Editing an antibody Fv against a thiamine-binding protein domain

The site on this target, a thiamine-binding protein domain-containing protein, posed a problem of mixed chemistry. Its helices and neighbouring loops set acidic and other polar side chains among alanines, valines and isoleucines, so an antibody had to cover nonpolar surface without stranding charged groups away from water. All the structures and outcomes described here were model-based predictions, untested by experiment.

Target sequence: MEASVAIQVLPQFVESTEEVVRIVDEAIAYIQSEFPDAYVGPFETTIQGEYDHCMKVVAEVNRIVVAAGAPEVATYVKIFFAPEKGVLTTEEKITKYHLDEK

Starting Fv: VH: QVQLVQSGAEVKKPGSSVKVSCKASGGGSPVYSFSWVRQAPGQGLEWMGWIIALVGKTNYAQKFQGRVIITADESSNTAYMELNSLKSEDTAVYYCAKIMAVGVYSPGGRAAFALGIWGQGTMVTVSS VL: DIVLTQTPLSLPVSLGDQASISCRSSQSLLDSNGNSYLHWYLQKPGQSPKLLIYKVSDRFSGVPDRFSGSGSGTDFTLKISRVEAEDLGVYFCSQTTYNFRTTFGAGTKLELK

Computed backbone of the complex, before any changes:
Amino acid sequence: MEASVAIQVLPQFVESTEEVVRIVDEAIAYIQSEFPDAYVGPFETTIQGEYDHCMKVVAEVNRIVVAAGAPEVATYVKIFFAPEKGVLTTEEKITKYHLDEK
Amino acid sequence: QVQLVQSGAEVKKPGSSVKVSCKASGGGSPVYSFSWVRQAPGQGLEWMGWIIALVGKTNYAQKFQGRVIITADESSNTAYMELNSLKSEDTAVYYCAKIMAVGVYSPGGRAAFALGIWGQGTMVTVSS
Amino acid sequence: DIVLTQTPLSLPVSLGDQASISCRSSQSLLDSNGNSYLHWYLQKPGQSPKLLIYKVSDRFSGVPDRFSGSGSGTDFTLKISRVEAEDLGVYFCSQTTYNFRTTFGAGTKLELK
Repeated sequence: MEASVAIQVLPQFVESTEEVVRIVDEAIAYIQSEFPDAYVGPFETTIQGEYDHCMKVVAEVNRIVVAAGAPEVATYVKIFFAPEKGVLTTEEKITKYHLDEK
Repeated sequence: QVQLVQSGAEVKKPGSSVKVSCKASGGGSPVYSFSWVRQAPGQGLEWMGWIIALVGKTNYAQKFQGRVIITADESSNTAYMELNSLKSEDTAVYYCAKIMAVGVYSPGGRAAFALGIWGQGTMVTVSS
Repeated sequence: DIVLTQTPLSLPVSLGDQASISCRSSQSLLDSNGNSYLHWYLQKPGQSPKLLIYKVSDRFSGVPDRFSGSGSGTDFTLKISRVEAEDLGVYFCSQTTYNFRTTFGAGTKLELK
């Protein structure tokens, strides 16, 4: 996997918290339809895969949010690009820091 | 509030194609995602596929892969389902439904689709 | 694909009865957080299907509270506390796999004795 990308969409000027959640659920559903192993974190959704595919999803998710009813969206993106050595999977990152299950 | 209106009944010969339309009206969102489900007479529901209309992404049931084409026209809020190489077994009512993304803004969660609003159905009869 | 098996296939009732319909999945529908994504639809005679319950237990808008859903993993139940004439029809359970592929149960016909 050549890229790991974290995506946080922040719908703007939405009238209620319930509508924000609905709109974010549509964005997450789109991301997970493209990356079945996408991980929903507390602030962002993380994907891993081919770089151009990751960036296409970043671009399209903004349109999904606006089409779902947000007048505007602010989107924060983190990119780790490692075309030769590859990136840690989300599972590997989570497992490394979860040493004790209670 | 949101309504889905489908095109009228069709009678087709084996080997031909049918294209059913589904127009969305009402509601606040200008762009919808659609699922297509059919029901043969006296039978249960059979999922055919869906489209995320804004981005043109489709997913087809394996049974229909290669025979079904689902498209959407964003400007008219209309989805289309085309089924090719019709057989008598394809005689059914064809429904469109609006997809509702459900349940998962929580850590580790998964999104799912539910079918919240359904069209009236389109009877397609394939004469043997 | 995930197979959903409904029992019974036909459920004769009198009005006012409690009714219970089962749906069993061939594979667990749990995600990593213990959520399951099973839905229930009602198709009244001569009508399109309508969503009743989604995500096991959440009632869709306008659905009376006499309808309730429960279950987890592989075993799910729809209950009607007091059957009314408007509740007659065919009930379908449905799921969407993690890659968003949908299947339906074969249906349970709720009908008068």

Residues are numbered sequentially along each chain, not by an antibody convention. In the starting model, CDR-H3 ran across the target helix bearing Asp25, Glu26, Ala29 and Gln32 and reached the loop around Val40. CDR-H2 lay against target Tyr30, Glu60, Arg63 and Ile64, and heavy-chain Lys57 formed a salt bridge with target Glu34. Each step was made on, and compared with, the best design up to that point, called the parent sequence.

1. Heavy-chain Ala101, which rested against target Asp25 and Glu26 from within CDR-H3, was changed to Phe. Once this edit was made, the binder was predicted to grip the target far more loosely than the parent sequence did. The complex could not be modelled reliably, so the ring had no contacts worth interpreting. A position this close to the helix may simply have suited a methyl group better than a bulky aromatic.

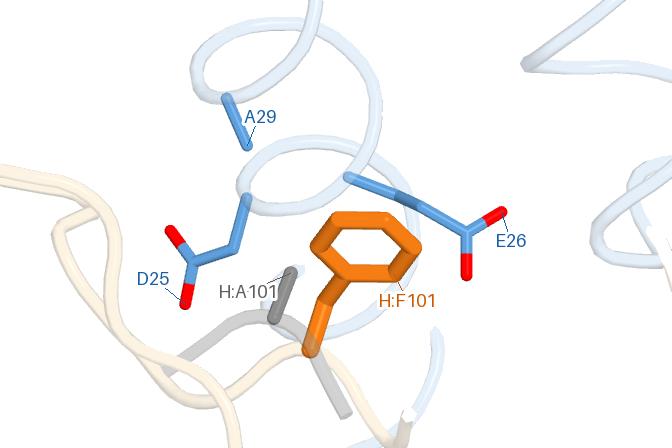
Heavy-chain Ala101 to Phe, with the old side chain in gray, the new one in orange, and target Asp25, Glu26 and Ala29 in blue. In every panel, a dashed line is a polar contact in that particular model; the text counts only contacts that most of the models share.

2. Heavy-chain Phe113, a CDR-H3 residue lying on target Ala29, was changed to Ile. With Ile swapped in, the Fv ended up a much weaker predicted binder, and its placement on the target became uncertain. Both side chains are hydrophobic, so shape was the likelier issue: a flat ring may have covered the alanine, or supported the loop, in a way that a branched chain could not.

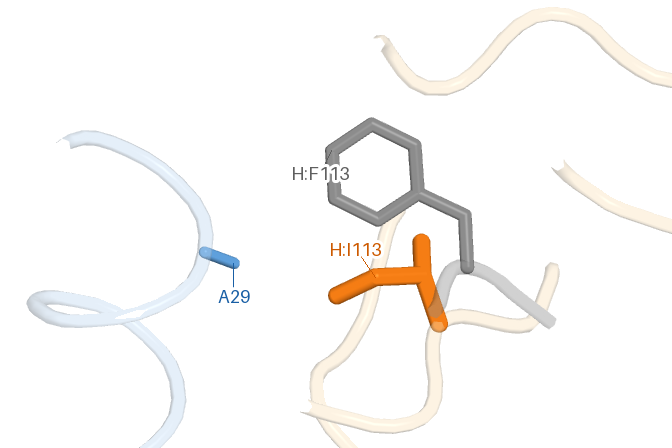
Heavy-chain Phe113 to Ile, beside target Ala29.

3. Heavy-chain Ala101 to Arg was evaluated next, again replacing the methyl group beside target Asp25 and Glu26. This variant was predicted to bind far more weakly than the parent sequence, and it gave no trustworthy bound structure. Arginine can pair with carboxylates, but taken with the Phe result, this suggested that size mattered more here than complementary charge.

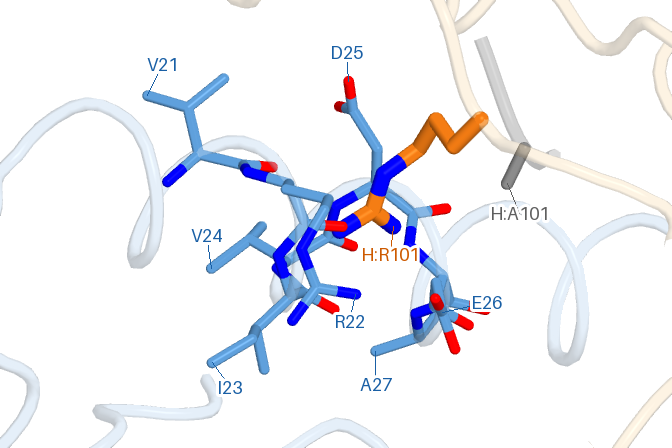
Heavy-chain Ala101 to Arg, laid onto the earlier design's pose, with target residues Val21 through Ala27.

4. Heavy-chain Gly109 in CDR-H3, whose backbone hydrogen-bonded to target Gln32, was changed to Tyr. With the edit in place, the computed grip was far looser than that of the parent sequence. No dependable binding arrangement emerged. Glycine allows backbone angles that are costly for other residues, and the loop perhaps needed that freedom to present its main chain to the glutamine.

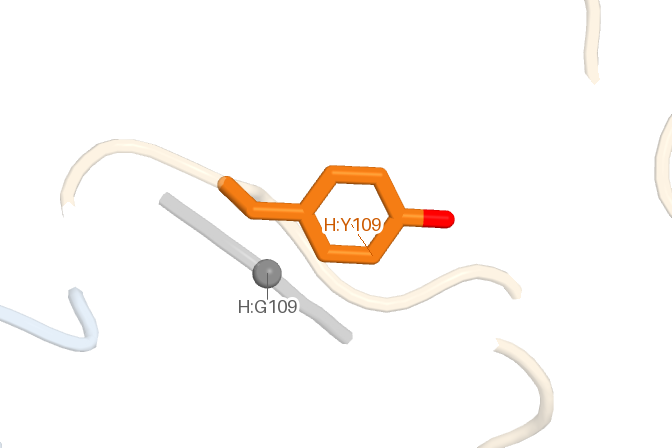
Heavy-chain Gly109 to Tyr, with no target residue near enough to be drawn.

5. Heavy-chain Val104 in CDR-H3, which only grazed target Asp25, was changed to Ala. The swap gave a stronger predicted binder, which became the parent sequence. Ala104 made a backbone hydrogen bond to target Asp25 and settled against both Asp25 and Ile28, probably because the smaller side chain let the main chain approach the helix. Elsewhere, heavy-chain Tyr32 took over the contact with target Ala67 from heavy-chain Val31, and heavy-chain Ala111 lost touch with target Ile28.

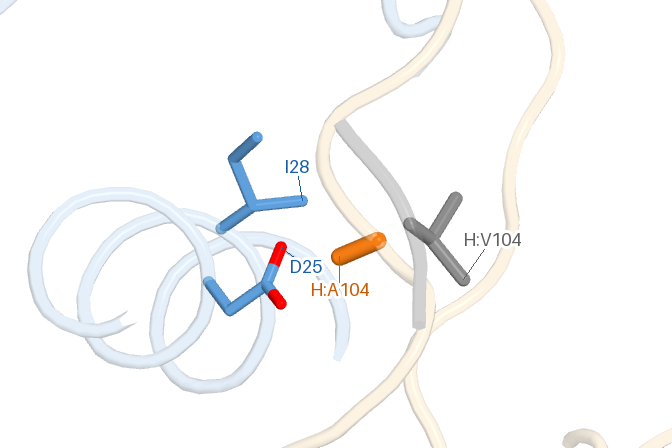
Heavy-chain Val104 to Ala, with target Asp25 and Ile28.

6. Three heavy-chain edits in CDR-H3 were evaluated together: Met100 to Lys, Ala104 to Leu and Pro107 to Ala. Met100 had brushed target Glu26, Ala104 had engaged target Asp25 and Ile28, and Pro107 had lain on target Gly41 and Pro42. The variant was predicted to bind much more weakly than the parent sequence and could not be placed with confidence. Renewed bulk at position 104 or loss of the proline's stiffness could have contributed, but the three effects were inseparable.

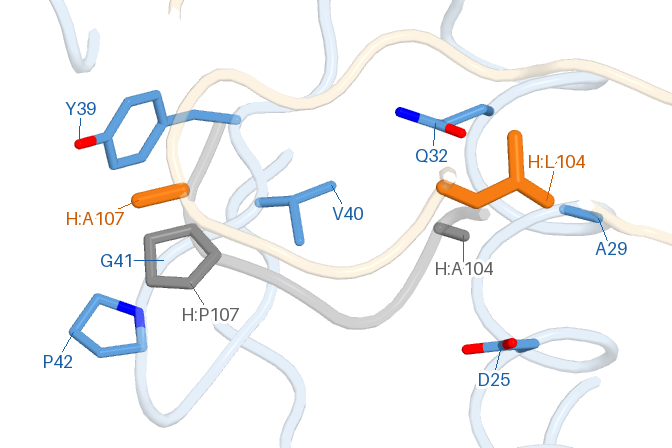
Heavy-chain Pro107 to Ala and Ala104 to Leu, with target Asp25, Ala29, Gln32 and Tyr39 through Pro42.

7. Heavy-chain Leu54 in CDR-H2, which leaned on target Arg63 and Ile64, was changed to Val. Once this was done, the binder was expected to hold the target far more tightly than the parent sequence did, and the edit was carried forward. Val54 kept both contacts and added target Ala67, which heavy-chain Tyr32 gave up, while heavy-chain Ala101 gained a backbone hydrogen bond to target Glu26. The shorter side chain plausibly let the Fv seat better across both helices.

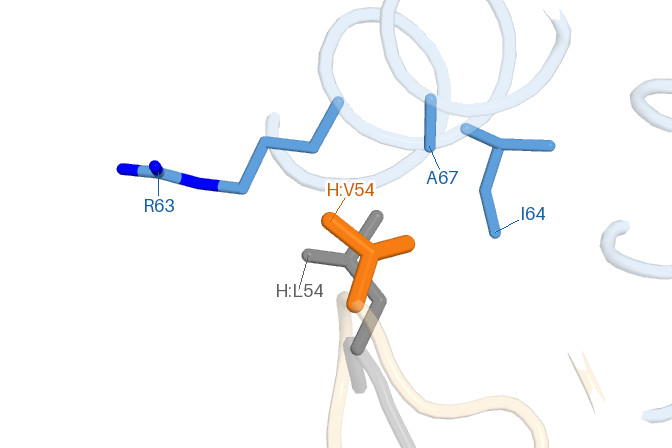
Heavy-chain Leu54 to Val, with target Arg63, Ile64 and Ala67.

8. Heavy-chain Ala101 to Phe came up again, now with the alanine touching target Asp25 and Glu26 and bonded through its backbone to the latter. With Phe swapped in, the Fv ended up a weaker predicted binder than the parent sequence. This time the ring could be located, on target Glu26 and Ala29, but the Asp25 contact and the hydrogen bond were gone. Heavy-chain Ile52 gained contact with target Tyr30, whereas heavy-chain Phe113 lost target Ala29, suggesting that the new ring competed for surface already covered.

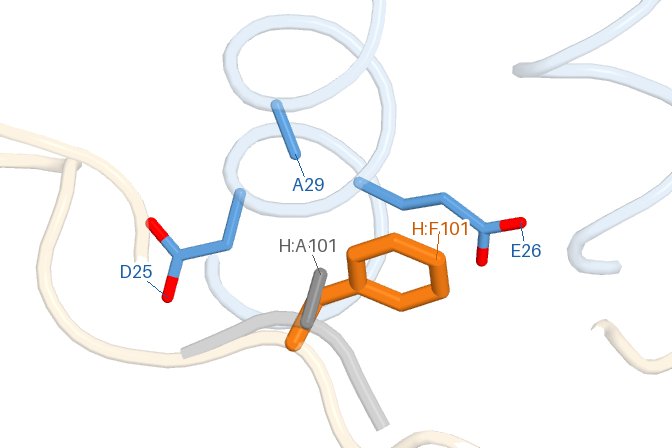
Heavy-chain Ala101 to Phe, near target Asp25, Glu26 and Ala29.

9. Heavy-chain Ile52 to Phe was evaluated at a CDR-H2 position that had made only glancing contact with target Tyr30, Ser33 and Ile64. Modelled binding was weaker than for the parent sequence. Phe52 pressed against target Tyr30 and heavy-chain Ala104 against target Asp25, but heavy-chain Pro107 came away from target Pro42. These modest shifts did not clearly explain the decline.

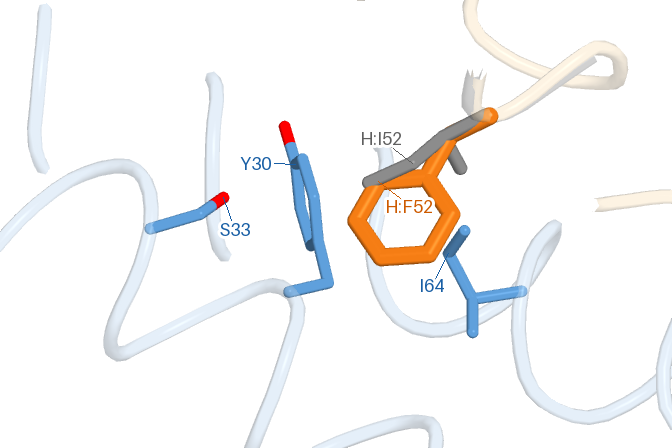
Heavy-chain Ile52 to Phe, with target Tyr30, Ser33 and Ile64.

10. Heavy-chain Pro30 to Lys and Tyr32 to Val, both in CDR-H1, were combined with heavy-chain Ile52 to Phe. Pro30 had rested on target Ala67, Tyr32 had no consistent partner, and Ile52 had skimmed target Tyr30, Ser33 and Ile64. Once these edits were made, the predicted grip was tighter than that of the parent sequence, and all three were kept. Lys30 formed a main-chain hydrogen bond with the backbone of target Ala67, Val32 nestled against target Glu26, Ile64 and Ala68, and Phe52 covered target Ala29, Tyr30 and Ser33. Among other shifts, heavy-chain Trp50 reached target Ser33 and light-chain Tyr98 reached target Pro36, while heavy-chain Ala101 and Gly103 lost backbone hydrogen bonds to the target. Since Phe52 alone had been unfavourable, the gain presumably required one or both CDR-H1 edits, either for their own contacts or to accommodate the ring.

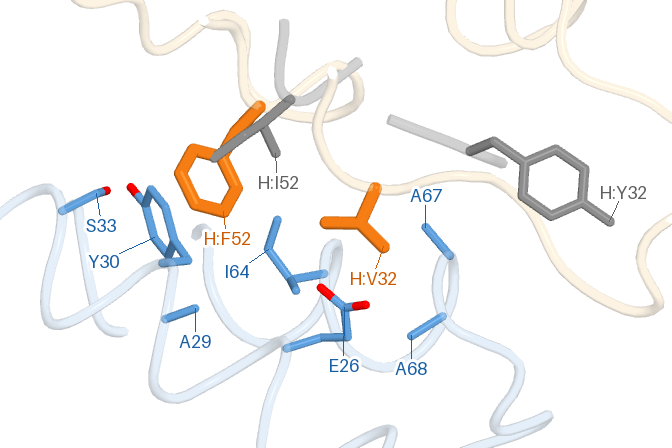
Heavy-chain Ile52 to Phe and Tyr32 to Val, with target Glu26, Ala29, Tyr30, Ser33, Ile64, Ala67 and Ala68.

11. Heavy-chain Gly108 in CDR-H3, hydrogen-bonded backbone to backbone with target Val40, was changed to Tyr. The swap left a weaker predicted binder than the parent sequence. Tyr108 preserved that bond and added both packing and a hydrogen bond with target Tyr39, but light-chain Tyr98 and Asn99 lost contact with target Pro36. The local gain may have come at the cost of shifting the light chain off the target.

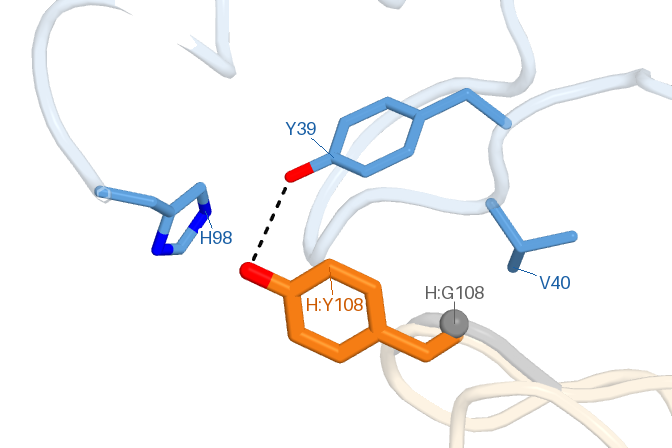
Heavy-chain Gly108 to Tyr, with target Tyr39, Val40 and His98.

12. Light-chain Phe100 to Gly was evaluated in CDR-L3, where the ring had lain over target Gln32 and Ser33. This variant was computed to bind more weakly than the parent sequence. Gly100 made no lasting contact, heavy-chain Gly109 and Lys30 lost their hydrogen bonds to the target, and light-chain Asn99 left target Pro36. New interactions, including a backbone hydrogen bond from light-chain Tyr98 to target Gln32, apparently did not compensate. The ring probably both covered the helix and steadied the contacts around it.

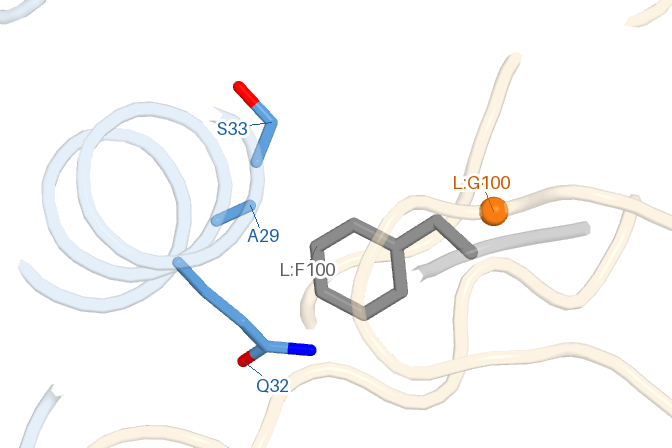
Light-chain Phe100 to Gly, with target Ala29, Gln32 and Ser33.

13. Heavy-chain Val32 to Tyr and Phe52 to Met were combined with light-chain Tyr98 to Gln. The valine had touched target Glu26, Ile64 and Ala68, the phenylalanine target Ala29, Tyr30 and Ser33, and the tyrosine target Pro36. With these edits made, the binder was predicted to grip far more loosely than the parent sequence did. Tyr32 hydrogen-bonded to target Glu26 and traded Ile64 for Ala67, Met52 retained only target Tyr30, and neither light-chain Gln98 nor Asn99 held target Pro36. Thinner packing in several places was a plausible cause, though no single edit could be blamed.

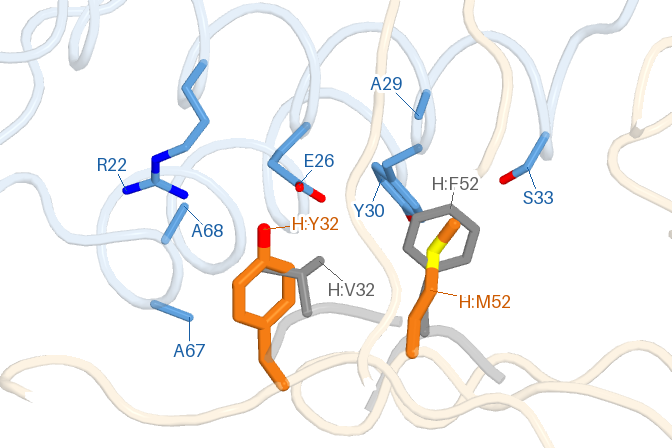
Heavy-chain Val32 to Tyr and Phe52 to Met, with target Arg22, Glu26, Ala29, Tyr30, Ser33, Ala67 and Ala68.

14. Heavy-chain Val32 to Thr and Gly108 to Pro were combined with light-chain Phe100 to Asp. Val32 had sat against target Glu26, Ile64 and Ala68, Gly108 had bonded to the backbone of target Val40, and Phe100 had covered target Gln32 and Ser33. With all three swapped in, the Fv ended up a much weaker predicted binder than the parent sequence. Thr32 hydrogen-bonded to target Glu26 but left Ile64. Pro108, which has no amide hydrogen, lay along target Val40 to Pro42 without the backbone bond, and Asp100 scarcely reached the helix. Heavy-chain Gly109 also lost its bond to target Gln32. Any of the three edits could have contributed.

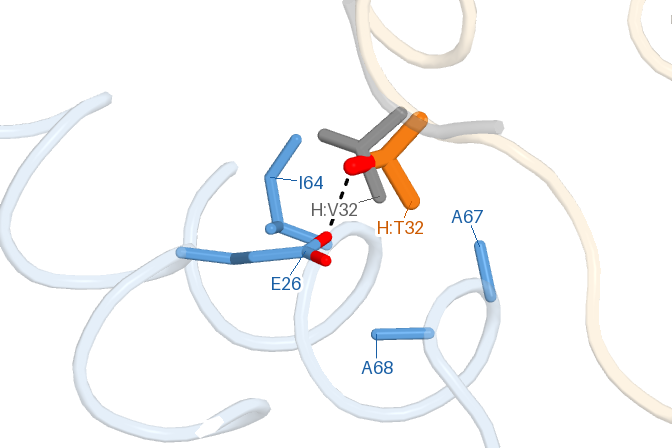
Heavy-chain Val32 to Thr, with target Glu26, Ile64, Ala67 and Ala68.

The best design overall came from step 10 and carried heavy-chain Pro30 to Lys, Tyr32 to Val, Ile52 to Phe, Leu54 to Val and Val104 to Ala. Its interface was modelled with confidence, and it was predicted to bind far more strongly than the starting Fv.

Final Fv: VH: QVQLVQSGAEVKKPGSSVKVSCKASGGGSKVVSFSWVRQAPGQGLEWMGWIFAVVGKTNYAQKFQGRVIITADESSNTAYMELNSLKSEDTAVYYCAKIMAVGAYSPGGRAAFALGIWGQGTMVTVSS VL: DIVLTQTPLSLPVSLGDQASISCRSSQSLLDSNGNSYLHWYLQKPGQSPKLLIYKVSDRFSGVPDRFSGSGSGTDFTLKISRVEAEDLGVYFCSQTTYNFRTTFGAGTKLELK

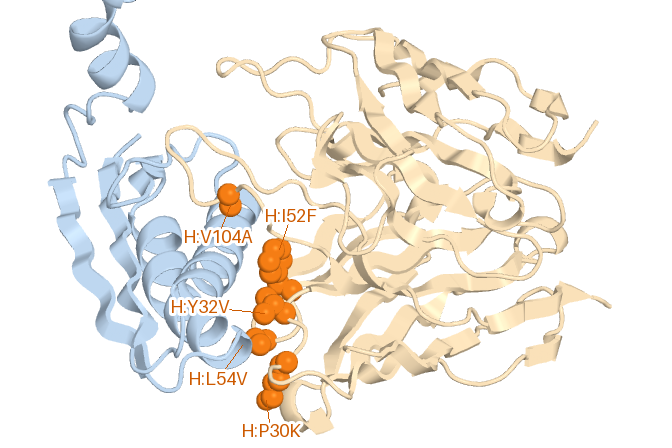
The whole final complex, with the target in pale blue, the binder in pale orange and the side chains that differ from the start as orange spheres.

The predictions favoured compact side chains where the heavy chain met the helices: Ala101 and Ala104 against target Asp25 and its neighbours, and Val54 against target Arg63 and Ala67. Heavy-chain Val32, spanning the two helices, and Phe52, over target Ala29, Tyr30 and Ser33, were favoured as a set with Lys30. Much of the polar recognition came from the heavy-chain backbone, with Ala104 bonded to target Asp25, Gly108 to target Val40, and Gly109 and Ala111 to target Gln32. The salt bridge from heavy-chain Lys57 to target Glu34 persisted but was never probed.

The models also favoured keeping the rings of light-chain Phe100 and heavy-chain Phe113, although the latter was tested only in the starting Fv and was not among the final contacts. They argued against bulk at heavy-chain position 101, even with a complementary charge, against replacing heavy-chain Gly108 or Gly109, and against gaining a side-chain hydrogen bond at the expense of packing on target Pro36 or Ile64.